Designing a minibinder against exosporium protein C

The target was exosporium protein C from Bacillales, or possibly a single domain of it.

Target sequence: MTKLVDARTSQNASFVNSIFEPVLIFDEETVGQVGLAVGTAGPNLRVQLSGTVTVQLPLAPVLTTITIRVVRGTVETDQLVFSTSQTLDLAITGPQSISFVGSDFNPPIPGSGPLAYTAFISASAIGTARVGPESFNAVAFSD

Starting binder, 87 residues: NNDDDGDDDDEQELRRFIQQAKYLLKYLKNTDPSEISERDAVMIVVIIKQLAQIARRSGNGKFNRLMRRLRRAARRFFARRARERAQ

Predicted starting complex, target first:
């Protein structure tokens, strides 16, 4: 029997152009972080991860690839669970949204505290900006 | 993996940044400064600062000379923008 264990959401921006956050080339930027309470989990714990990040190409646009990495944990060096990359369409002068869905099957249950997930963004070109909407969610199920 | 693939990626990345600097230089020379938004003006400054940092770290003489040209073009661009907004 599948049961809901926990669901958490993180939403930095609800609407297009509601934020303006340059993506800096030297670091990954956090775009979402959630912590799941999994103390009631049965067997076969599985986590569905989802989100949306909306970006705008730099001025004098160049070929730009956006990478989203989701880790189990809170920092960039924690266990990578899911990653995706998308090359932006140079013909689009306005915002471009990237939505993703990933999974973490049978993660180790932490001895204390929440089962944390963090989403990071990076860009291959300087001057890319996050402009919204922007969200990151996790839902945990078990038997 | 920290083998030859890493070195190829760094060289390709540097070429992309040089091309970005060249595109921005052309943009600044060919764009009316009164027609850009405040967000665009902020982003031009951000791009130039980051490109200058990469150029300094690279030690590449041609890239550093390109960055000096780009900074001069940006100074003229923003000076003209400031004069036009004061009227």
């Amino acid at each position: 029997m599948t049961k809901l264990v926990d669901a958490r959401t993180s939403q930095n921006a609800s609407f297009v152009n509601s934020i303006f956050e340059p993506v800096l080339i030297f670091d990954e930027e956090t775009v979402g972080q959630v912590g799941l309470a999994v103390g009631t989990a049965g067997p076969n714990l599985r986590v569905q991860l989802s989100g949306t990040v909306t970006v705008q190409l730099p001025l004098a646009p160049v070929l730009t690839t956006i990478t989203i990495r989701v880790v189990r944990g809170t920092v960039e060096t924690d266990q990578l669970v899911f990653s995706t990359s998308q090359t932006l369409d140079l013909a689009i002068t306005g915002p471009q949204s990237i939505s993703f869905v990933g999974s973490d099957f049978n993660p180790p249950i932490p001895g204390s505290g929440p089962l944390a997930y963090t989403a990071f963004i990076s860009a291959s070109a300087i001057g890319t900006a996050r402009v919204g909407p922007e969200s990151f969610n996790a839902v945990a199920f078990s038997d | 993996n920290n083998d030859d693939d890493g070195d190829d990626d760094d060289e390709q990345e540097l070429r992309r940044f040089i091309q970005q600097a060249k595109y921005l230089l052309k943009y600044l020379k060919n764009t009316d400064p009164s027609e850009i938004s405040e967000r665009d003006a902020v982003m031009i400054v951000v791009i130039i600062k980051q490109l200058a940092q990469i150029a300094r770290r690279s030690g590449n003489g041609k890239f550093n000379r390109l960055m000096r040209r780009l900074r001069r073009a940006a100074r003229r661009f923003f000076a003209r923008r400031a004069r036009e907004r004061a009227q």

The site lay on largely hydrophobic target loops: one running from Asn17 to Phe26, another from Pro58 to Val62, and a third from Ile126 to Val131. The binder faced them mainly with its first two helices. All structures and binding effects described here were computed, and none was measured. Each step edited the best design so far, called the reference, and was compared with it.

Step 1. The edit was Q20D, in helix 1. The binder's Gln20 had rested against target Val62 and Ile126 and made a hydrogen bond to the Ile126 backbone. The variant was expected to be a weaker binder and was set aside. It could not be placed reliably on the target. Aspartate is shorter and cannot donate a hydrogen bond, so it may have been unable to preserve that backbone link.

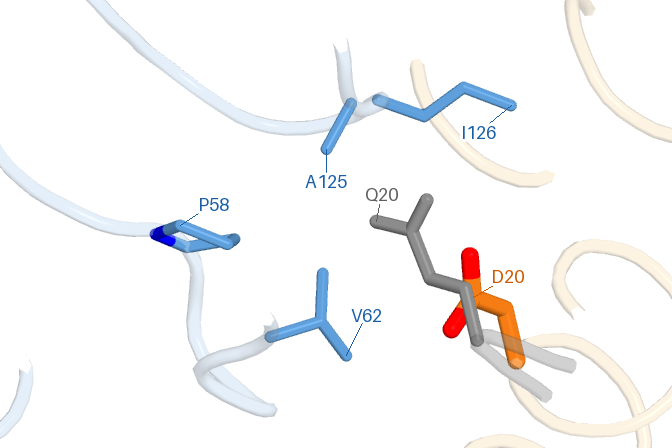
Q20D near target Pro58, Val62, Ala125 and Ile126, with the old side chain in gray, the new one in orange and target residues in blue. Only one of the repeated predictions is pictured each time, with dashes for its possible hydrogen bonds; the text follows the consensus of the predictions, so the two can differ.

Step 2. R16E, F17L and Y23F were made together in helix 1. Binder Arg16 had no lasting partner, Phe17 lay against target Ile25 and Ile126, and Tyr23 touched target Val62. The predicted effect was negative, and the reference stayed. With no dependable model of the complex, the charge reversal, the lost ring and the lost hydroxyl could not be told apart as causes.

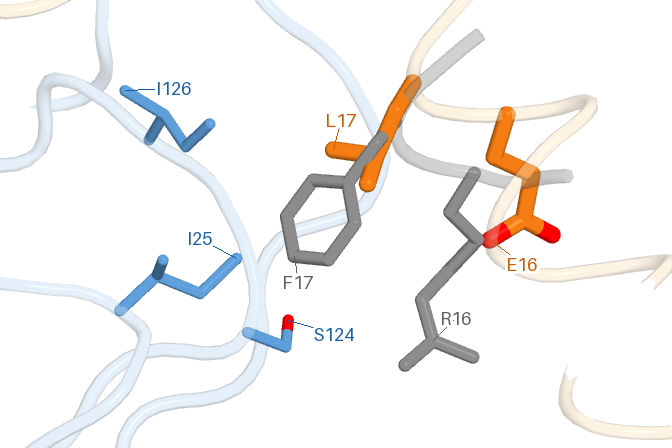
F17L and R16E beside target Ile25, Ser124 and Ile126.

Step 3. R57K exchanged one positive side chain for another in helix 2, where the binder's Arg57 only grazed target Phe26. The variant performed about the same in silico and was not kept. Lysine made no persistent contact, which suggested that the arginine's light touch had contributed little.

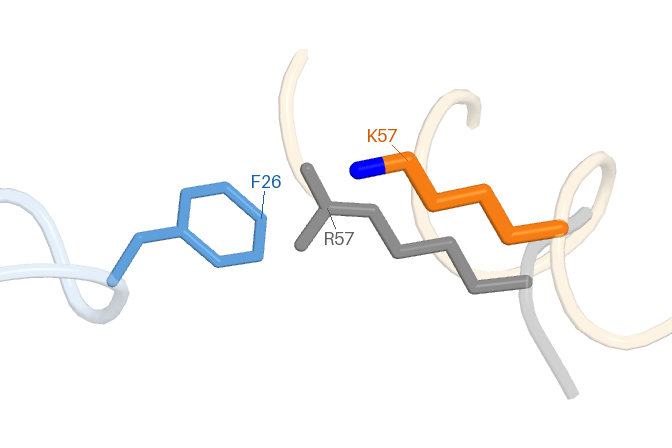
R57K next to target Phe26.

Step 4. R16Q was paired with Q53I. Binder Arg16 had no regular contact, while Gln53 in helix 2 leaned on target Phe26. This design outperformed the reference in silico and replaced it. Gln16 now reached target Val62, Ile53 kept the contact with Phe26, and the binder's Tyr23 shifted from Val62 to Ala60. Isoleucine is a natural partner for an aromatic ring, and neutral glutamine may sit more easily than arginine beside a valine, but neither edit was tested alone.

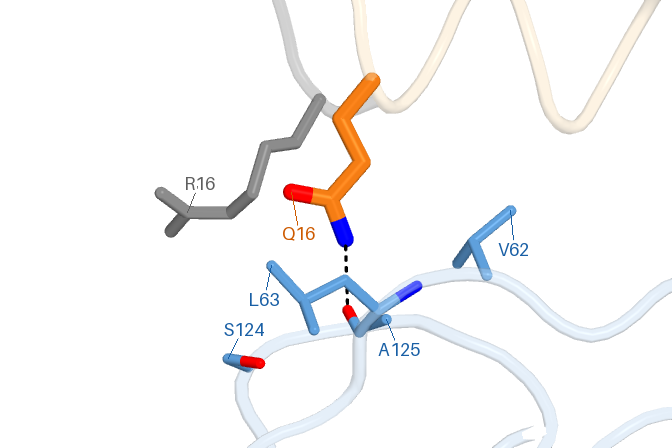
R16Q among target Val62, Leu63, Ser124 and Ala125.

Step 5. V42N changed a helix 2 valine that sat against target Phe20. By the model, the variant was less likely to bind, and it was dropped. No convincing binding arrangement emerged. A polar amide was probably a poor substitute for a small hydrophobic group against the ring, and asparagine also tends to destabilize helices.

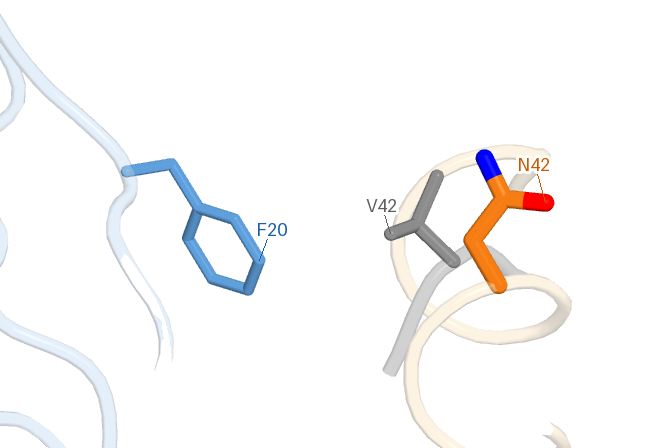
V42N beside target Phe20.

Step 6. Q16W put tryptophan in place of the binder glutamine that touched target Val62. The predicted effect was negative, so Gln16 remained. The variant's position on the target was uncertain, leaving no contacts to explain the result. The rigid indole may have been too bulky for this edge of the site.

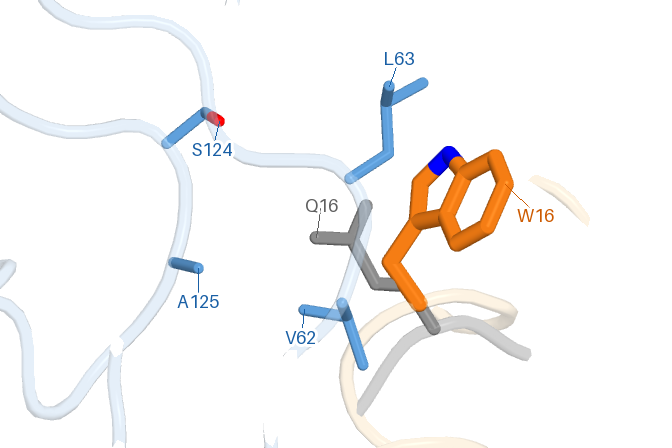
Q16W with target Val62, Leu63, Ser124 and Ala125.

Step 7. R39L and L51F both fell in helix 2. Binder Arg39 had lain along target Phe20 while hydrogen bonding to the backbone of Asn17 and Ile19, and Leu51 had touched target Ile126. The pair was expected to make a much weaker binder and was discarded. No reliable complex was obtained. Leucine cannot supply arginine's hydrogen bonds, which offered a plausible cause, although the phenylalanine could also have contributed.

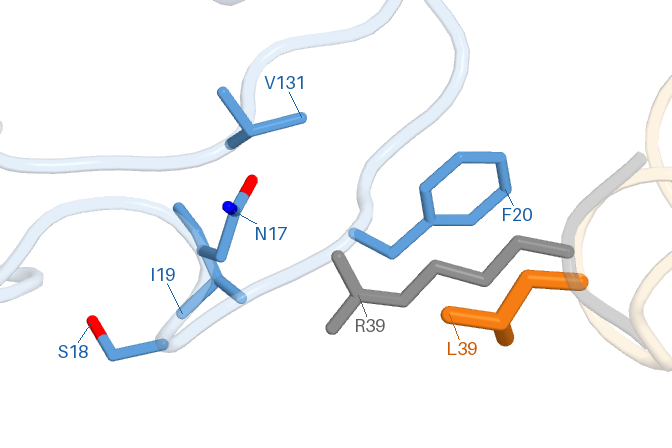
R39L near target Asn17, Ser18, Ile19, Phe20 and Val131.

Step 8. F17H, L24Q and L51Y came as a set. Binder Phe17 had covered target Ile25 and Ile126, Leu24 had no steady partner, and Leu51 touched Ile126. The result was more likely to bind, by the model, and became the reference. His17 only brushed Ile25, but Gln24 formed a hydrogen bond to the backbone of target Ala60, and Tyr51 stayed against Ile126. Elsewhere on the binder, Tyr23 regained target Val62, Ile36 met Leu59 and Ile47 met Pro58, while Ile44 left Leu59 and Gln20 lost its hydrogen bond to Ile126. The binder seemed to have settled differently against the Pro58 to Val62 loop, perhaps helped by the new backbone bond, though the credit belonged to the edits jointly.

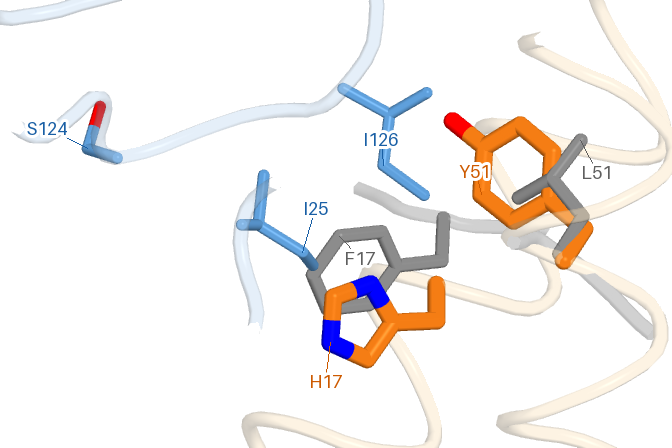
F17H and L51Y around target Ile25, Ser124 and Ile126.

Step 9. V42L lengthened the binder side chain that rested on target Phe20. It underperformed in silico, and valine was retained. Leucine still touched Phe20, so the contacts gave no clear explanation. Taken with V42N, this suggested that the position depended on compact shape as well as hydrophobic character.

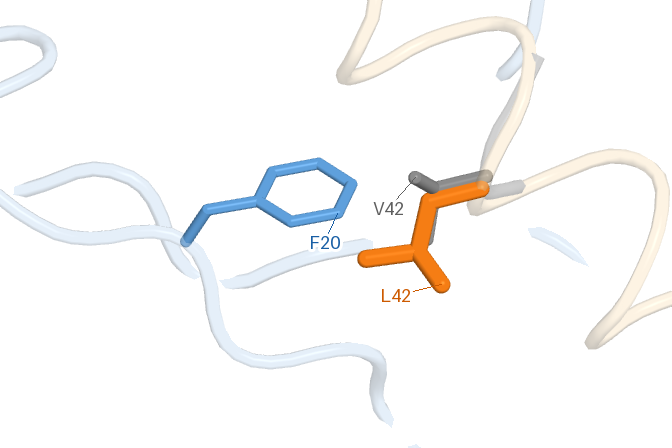
V42L against target Phe20.

Step 10. Q20D was made on the current reference, in which binder Gln20 touched only target Val62. The variant was expected to be a stronger binder and was carried forward. Asp20 kept the Val62 contact and added nothing that accounted for the gain. The contrast with step 1 was instructive: there the edit removed a glutamine that bonded to the Ile126 backbone, whereas here that bond was already gone. The cost of the edit had probably disappeared with it.

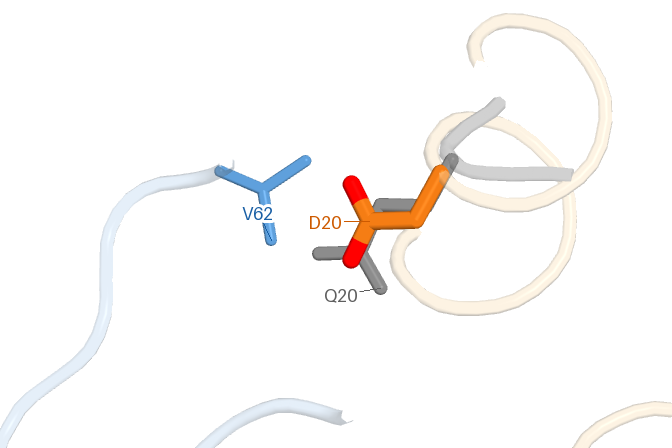
Q20D beside target Val62.

Step 11. M43Q altered a helix 2 methionine nestled among target Phe20, Pro22, Gly127 and Ala129. The model rated the variant less likely to bind, and the reference was unchanged. Gln43 kept Phe20, reached Pro58 and made a hydrogen bond to the Gly127 backbone, while binder Arg39 picked up a further bond to Asn17. The packing against Pro22 and Ala129 was lost, however. The added polar contacts apparently did not repay the loss of methionine's flexible, hydrophobic fit between the loops.

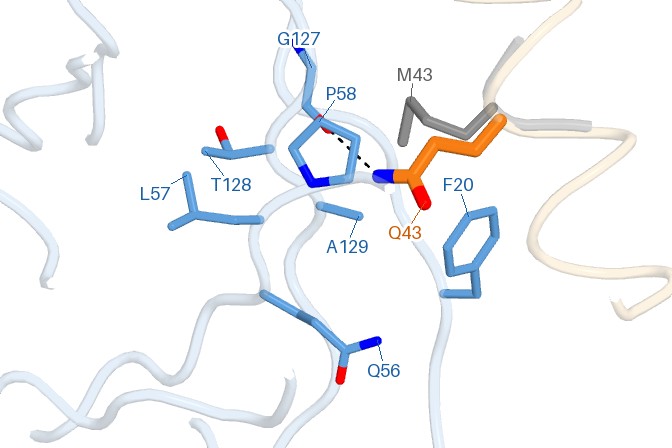
M43Q amid target Phe20, Gln56, Leu57, Pro58, Gly127, Thr128 and Ala129.

Step 12. M43T, Q50M and Y51W were combined in helix 2. Binder Met43 sat between target Phe20, Pro22, Gly127 and Ala129. Gln50 lay against target Leu24, Phe26 and Ile126 and made a hydrogen bond to the Ile25 backbone, and Tyr51 touched Ile126. The predicted effect was strongly negative, and none of the edits was kept. The model could not settle on a complex. Threonine has less reach than methionine, methionine lacks glutamine's amide, and tryptophan demands more room than tyrosine; any of these might have mattered.

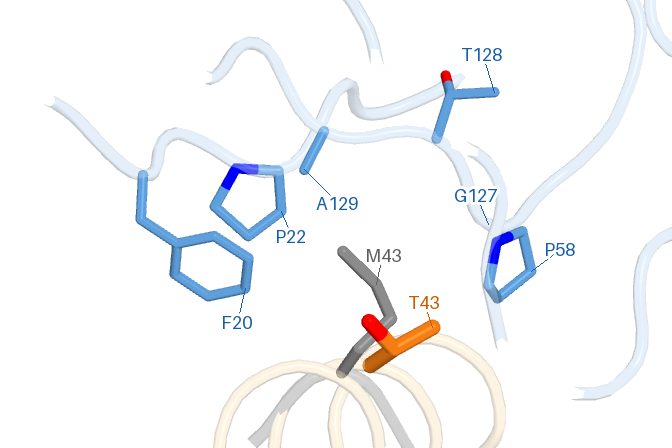
M43T, with the variant laid onto the earlier design's pose, near target Phe20, Pro22, Pro58, Gly127, Thr128 and Ala129.

Step 13. D20Y and I54W introduced aromatic rings where binder Asp20 had touched target Val62 and Ile54 had touched Phe26. The variant underperformed badly in silico and was not adopted. Tyr20 reached Ala125 as well as Val62, Trp54 spanned Ile25 and Phe26, and binder Arg39 gained a bond to Asn17. Binder Gln50, however, came away from Phe26. The larger rings may have disturbed the neighboring fit, though the contacts did not explain so large a decline.

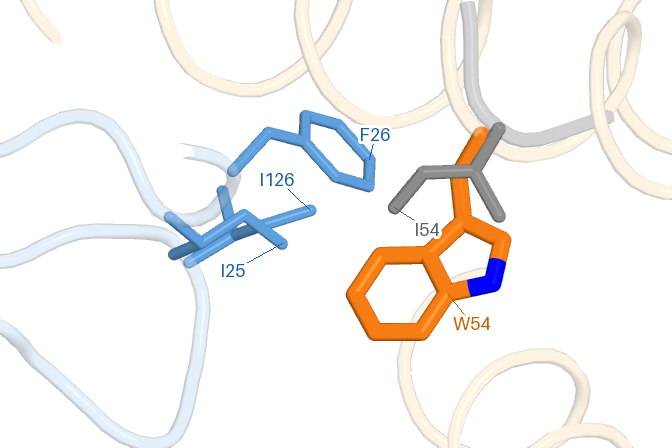
I54W with target Ile25, Phe26 and Ile126.

Step 14. The edits were H17F, Y23D and Q50E. Binder His17 had skimmed target Ile25, Tyr23 had lain on Ala60 and Val62, and Gln50 had sat among Leu24, Phe26 and Ile126 with its bond to the Ile25 backbone. This combination was far less likely to bind, by the model, and was dropped. Phe17 recovered its packing on Ile25 and Ile126, but Asp23 made no lasting contact. Glu50 kept the backbone bond, Leu24 and Ile126, and traded Phe26 for Ile25. Losing the tyrosine ring and placing a charge among hydrophobic residues were both plausible penalties.

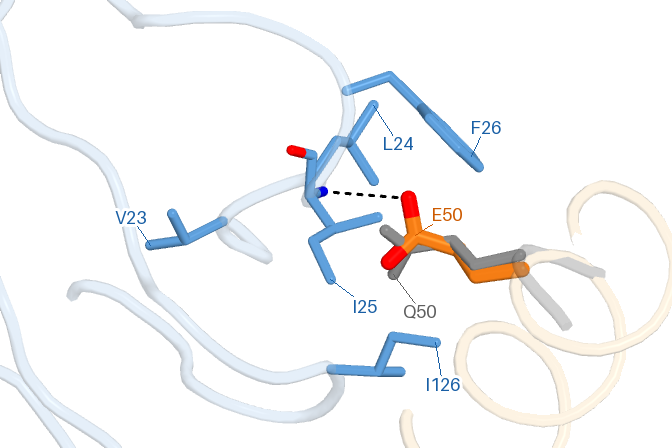
Q50E among target Val23, Leu24, Ile25, Phe26 and Ile126.

Step 15. R39M, Q50R and Y51S were applied together. Binder Arg39 had engaged target Phe20 and the backbone of Asn17 and Ile19, Gln50 the Leu24 to Phe26 stretch and Ile126, and Tyr51 also Ile126. A much weaker binder was expected, so the reference stood. No trustworthy pose was found. The set removed Arg39's hydrogen bonding group, crowded a charge into position 50 and took a ring off Ile126, and these effects could not be separated.

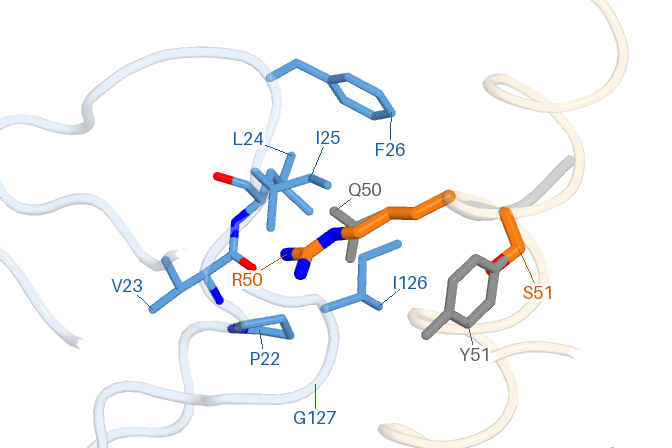
Q50R and Y51S, with the variant laid onto the earlier design's pose, near target Pro22 through Phe26, Ile126 and Gly127.

Step 16. D20E, R39L and Y51Q changed the binder residues that met, respectively, target Val62, the Asn17 to Phe20 stretch and Ile126. The variant fell far below the reference in silico and was discarded. Its placement on the target was unresolved. As in steps 7 and 15, a hydrophobic residue at position 39 could not make the backbone bonds, but position 51 had also changed each time, so the cause remained open.

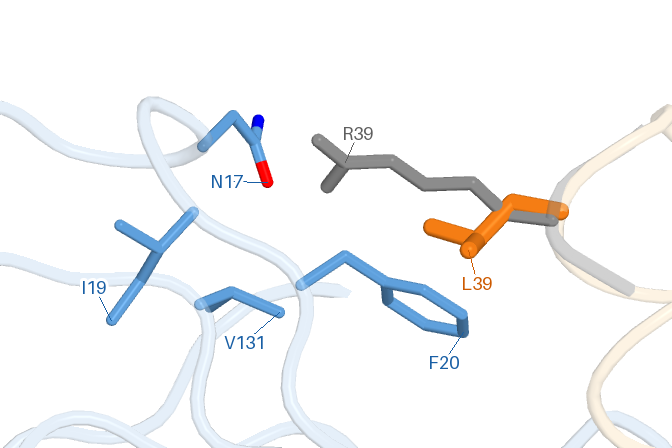
R39L, with the variant laid onto the earlier design's pose, beside target Asn17, Ile19, Phe20 and Val131.

Step 17. I36V shortened a binder loop residue that touched target Leu59, and R39E reversed the charge of the arginine on Phe20 and the Asn17 and Ile19 backbone. The predicted effect was negative, and the edits were not kept. Val36 still met Leu59 and Glu39 still met Phe20, but the backbone hydrogen bonds vanished. Glutamate cannot donate to backbone carbonyls, which made R39E the likelier cause, although it was not isolated.

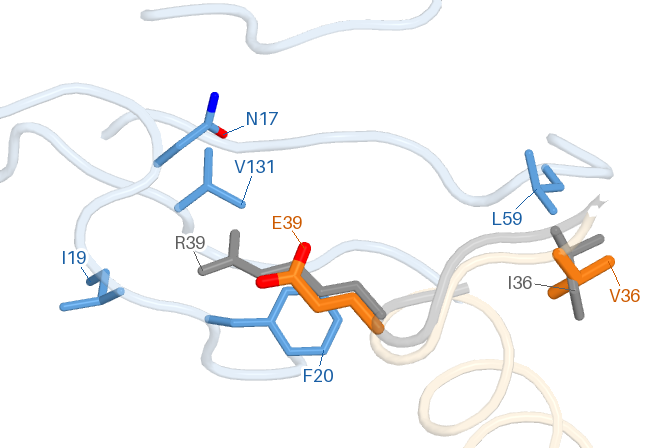
R39E and I36V with target Asn17, Ile19, Phe20, Leu59 and Val131.

The best design overall was the one from step 10, carrying R16Q, F17H, Q20D, L24Q, L51Y and Q53I. It was expected to be a much stronger binder than the starting design, and its interface was modelled with confidence.

Final sequence: NNDDDGDDDDEQELRQHIQDAKYQLKYLKNTDPSEISERDAVMIVVIIKQYAIIARRSGNGKFNRLMRRLRRAARRFFARRARERAQ

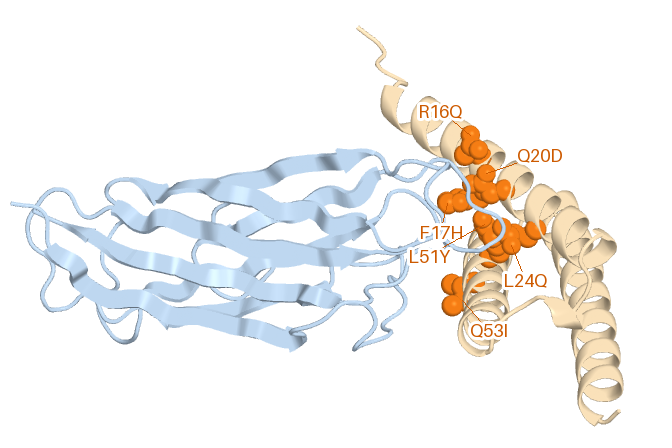
The final complex, with the target in pale blue, the binder in pale orange and the side chains that differ from the start as orange spheres.

For this target, the predictions favored close hydrophobic packing on the loops, supported by hydrogen bonds to their exposed backbone. Binder helix 2 carried most of the interface. The clearest preferences, from single edits, were for a compact valine at position 42 against target Phe20 and a flexible, hydrophobic methionine at 43 between Phe20, Pro22, Gly127 and Ala129. Combined edits pointed to arginine at 39 as a donor to the Asn17 and Ile19 backbone, and to a neutral glutamine at 50 against the Ile25 backbone. In the favored design, binder Ile47 and Tyr51 covered target Ile126, and Ile53 and Ile54 met Phe26. Helix 1 held the Pro58 to Val62 loop with the rings of Tyr23 and Tyr27 and the amide of Gln24, while aspartate at 20 was favored only once the glutamine there had lost its backbone bond.

The predictions argued against a polar or larger residue at binder position 42, a polar one at 43 and tryptophan at 16. Less directly, they argued against replacing Arg39, charging positions 23 and 50, or adding large rings at 20 and 54. New contacts alone did not improve predicted binding, and the value of an edit could depend on the design around it.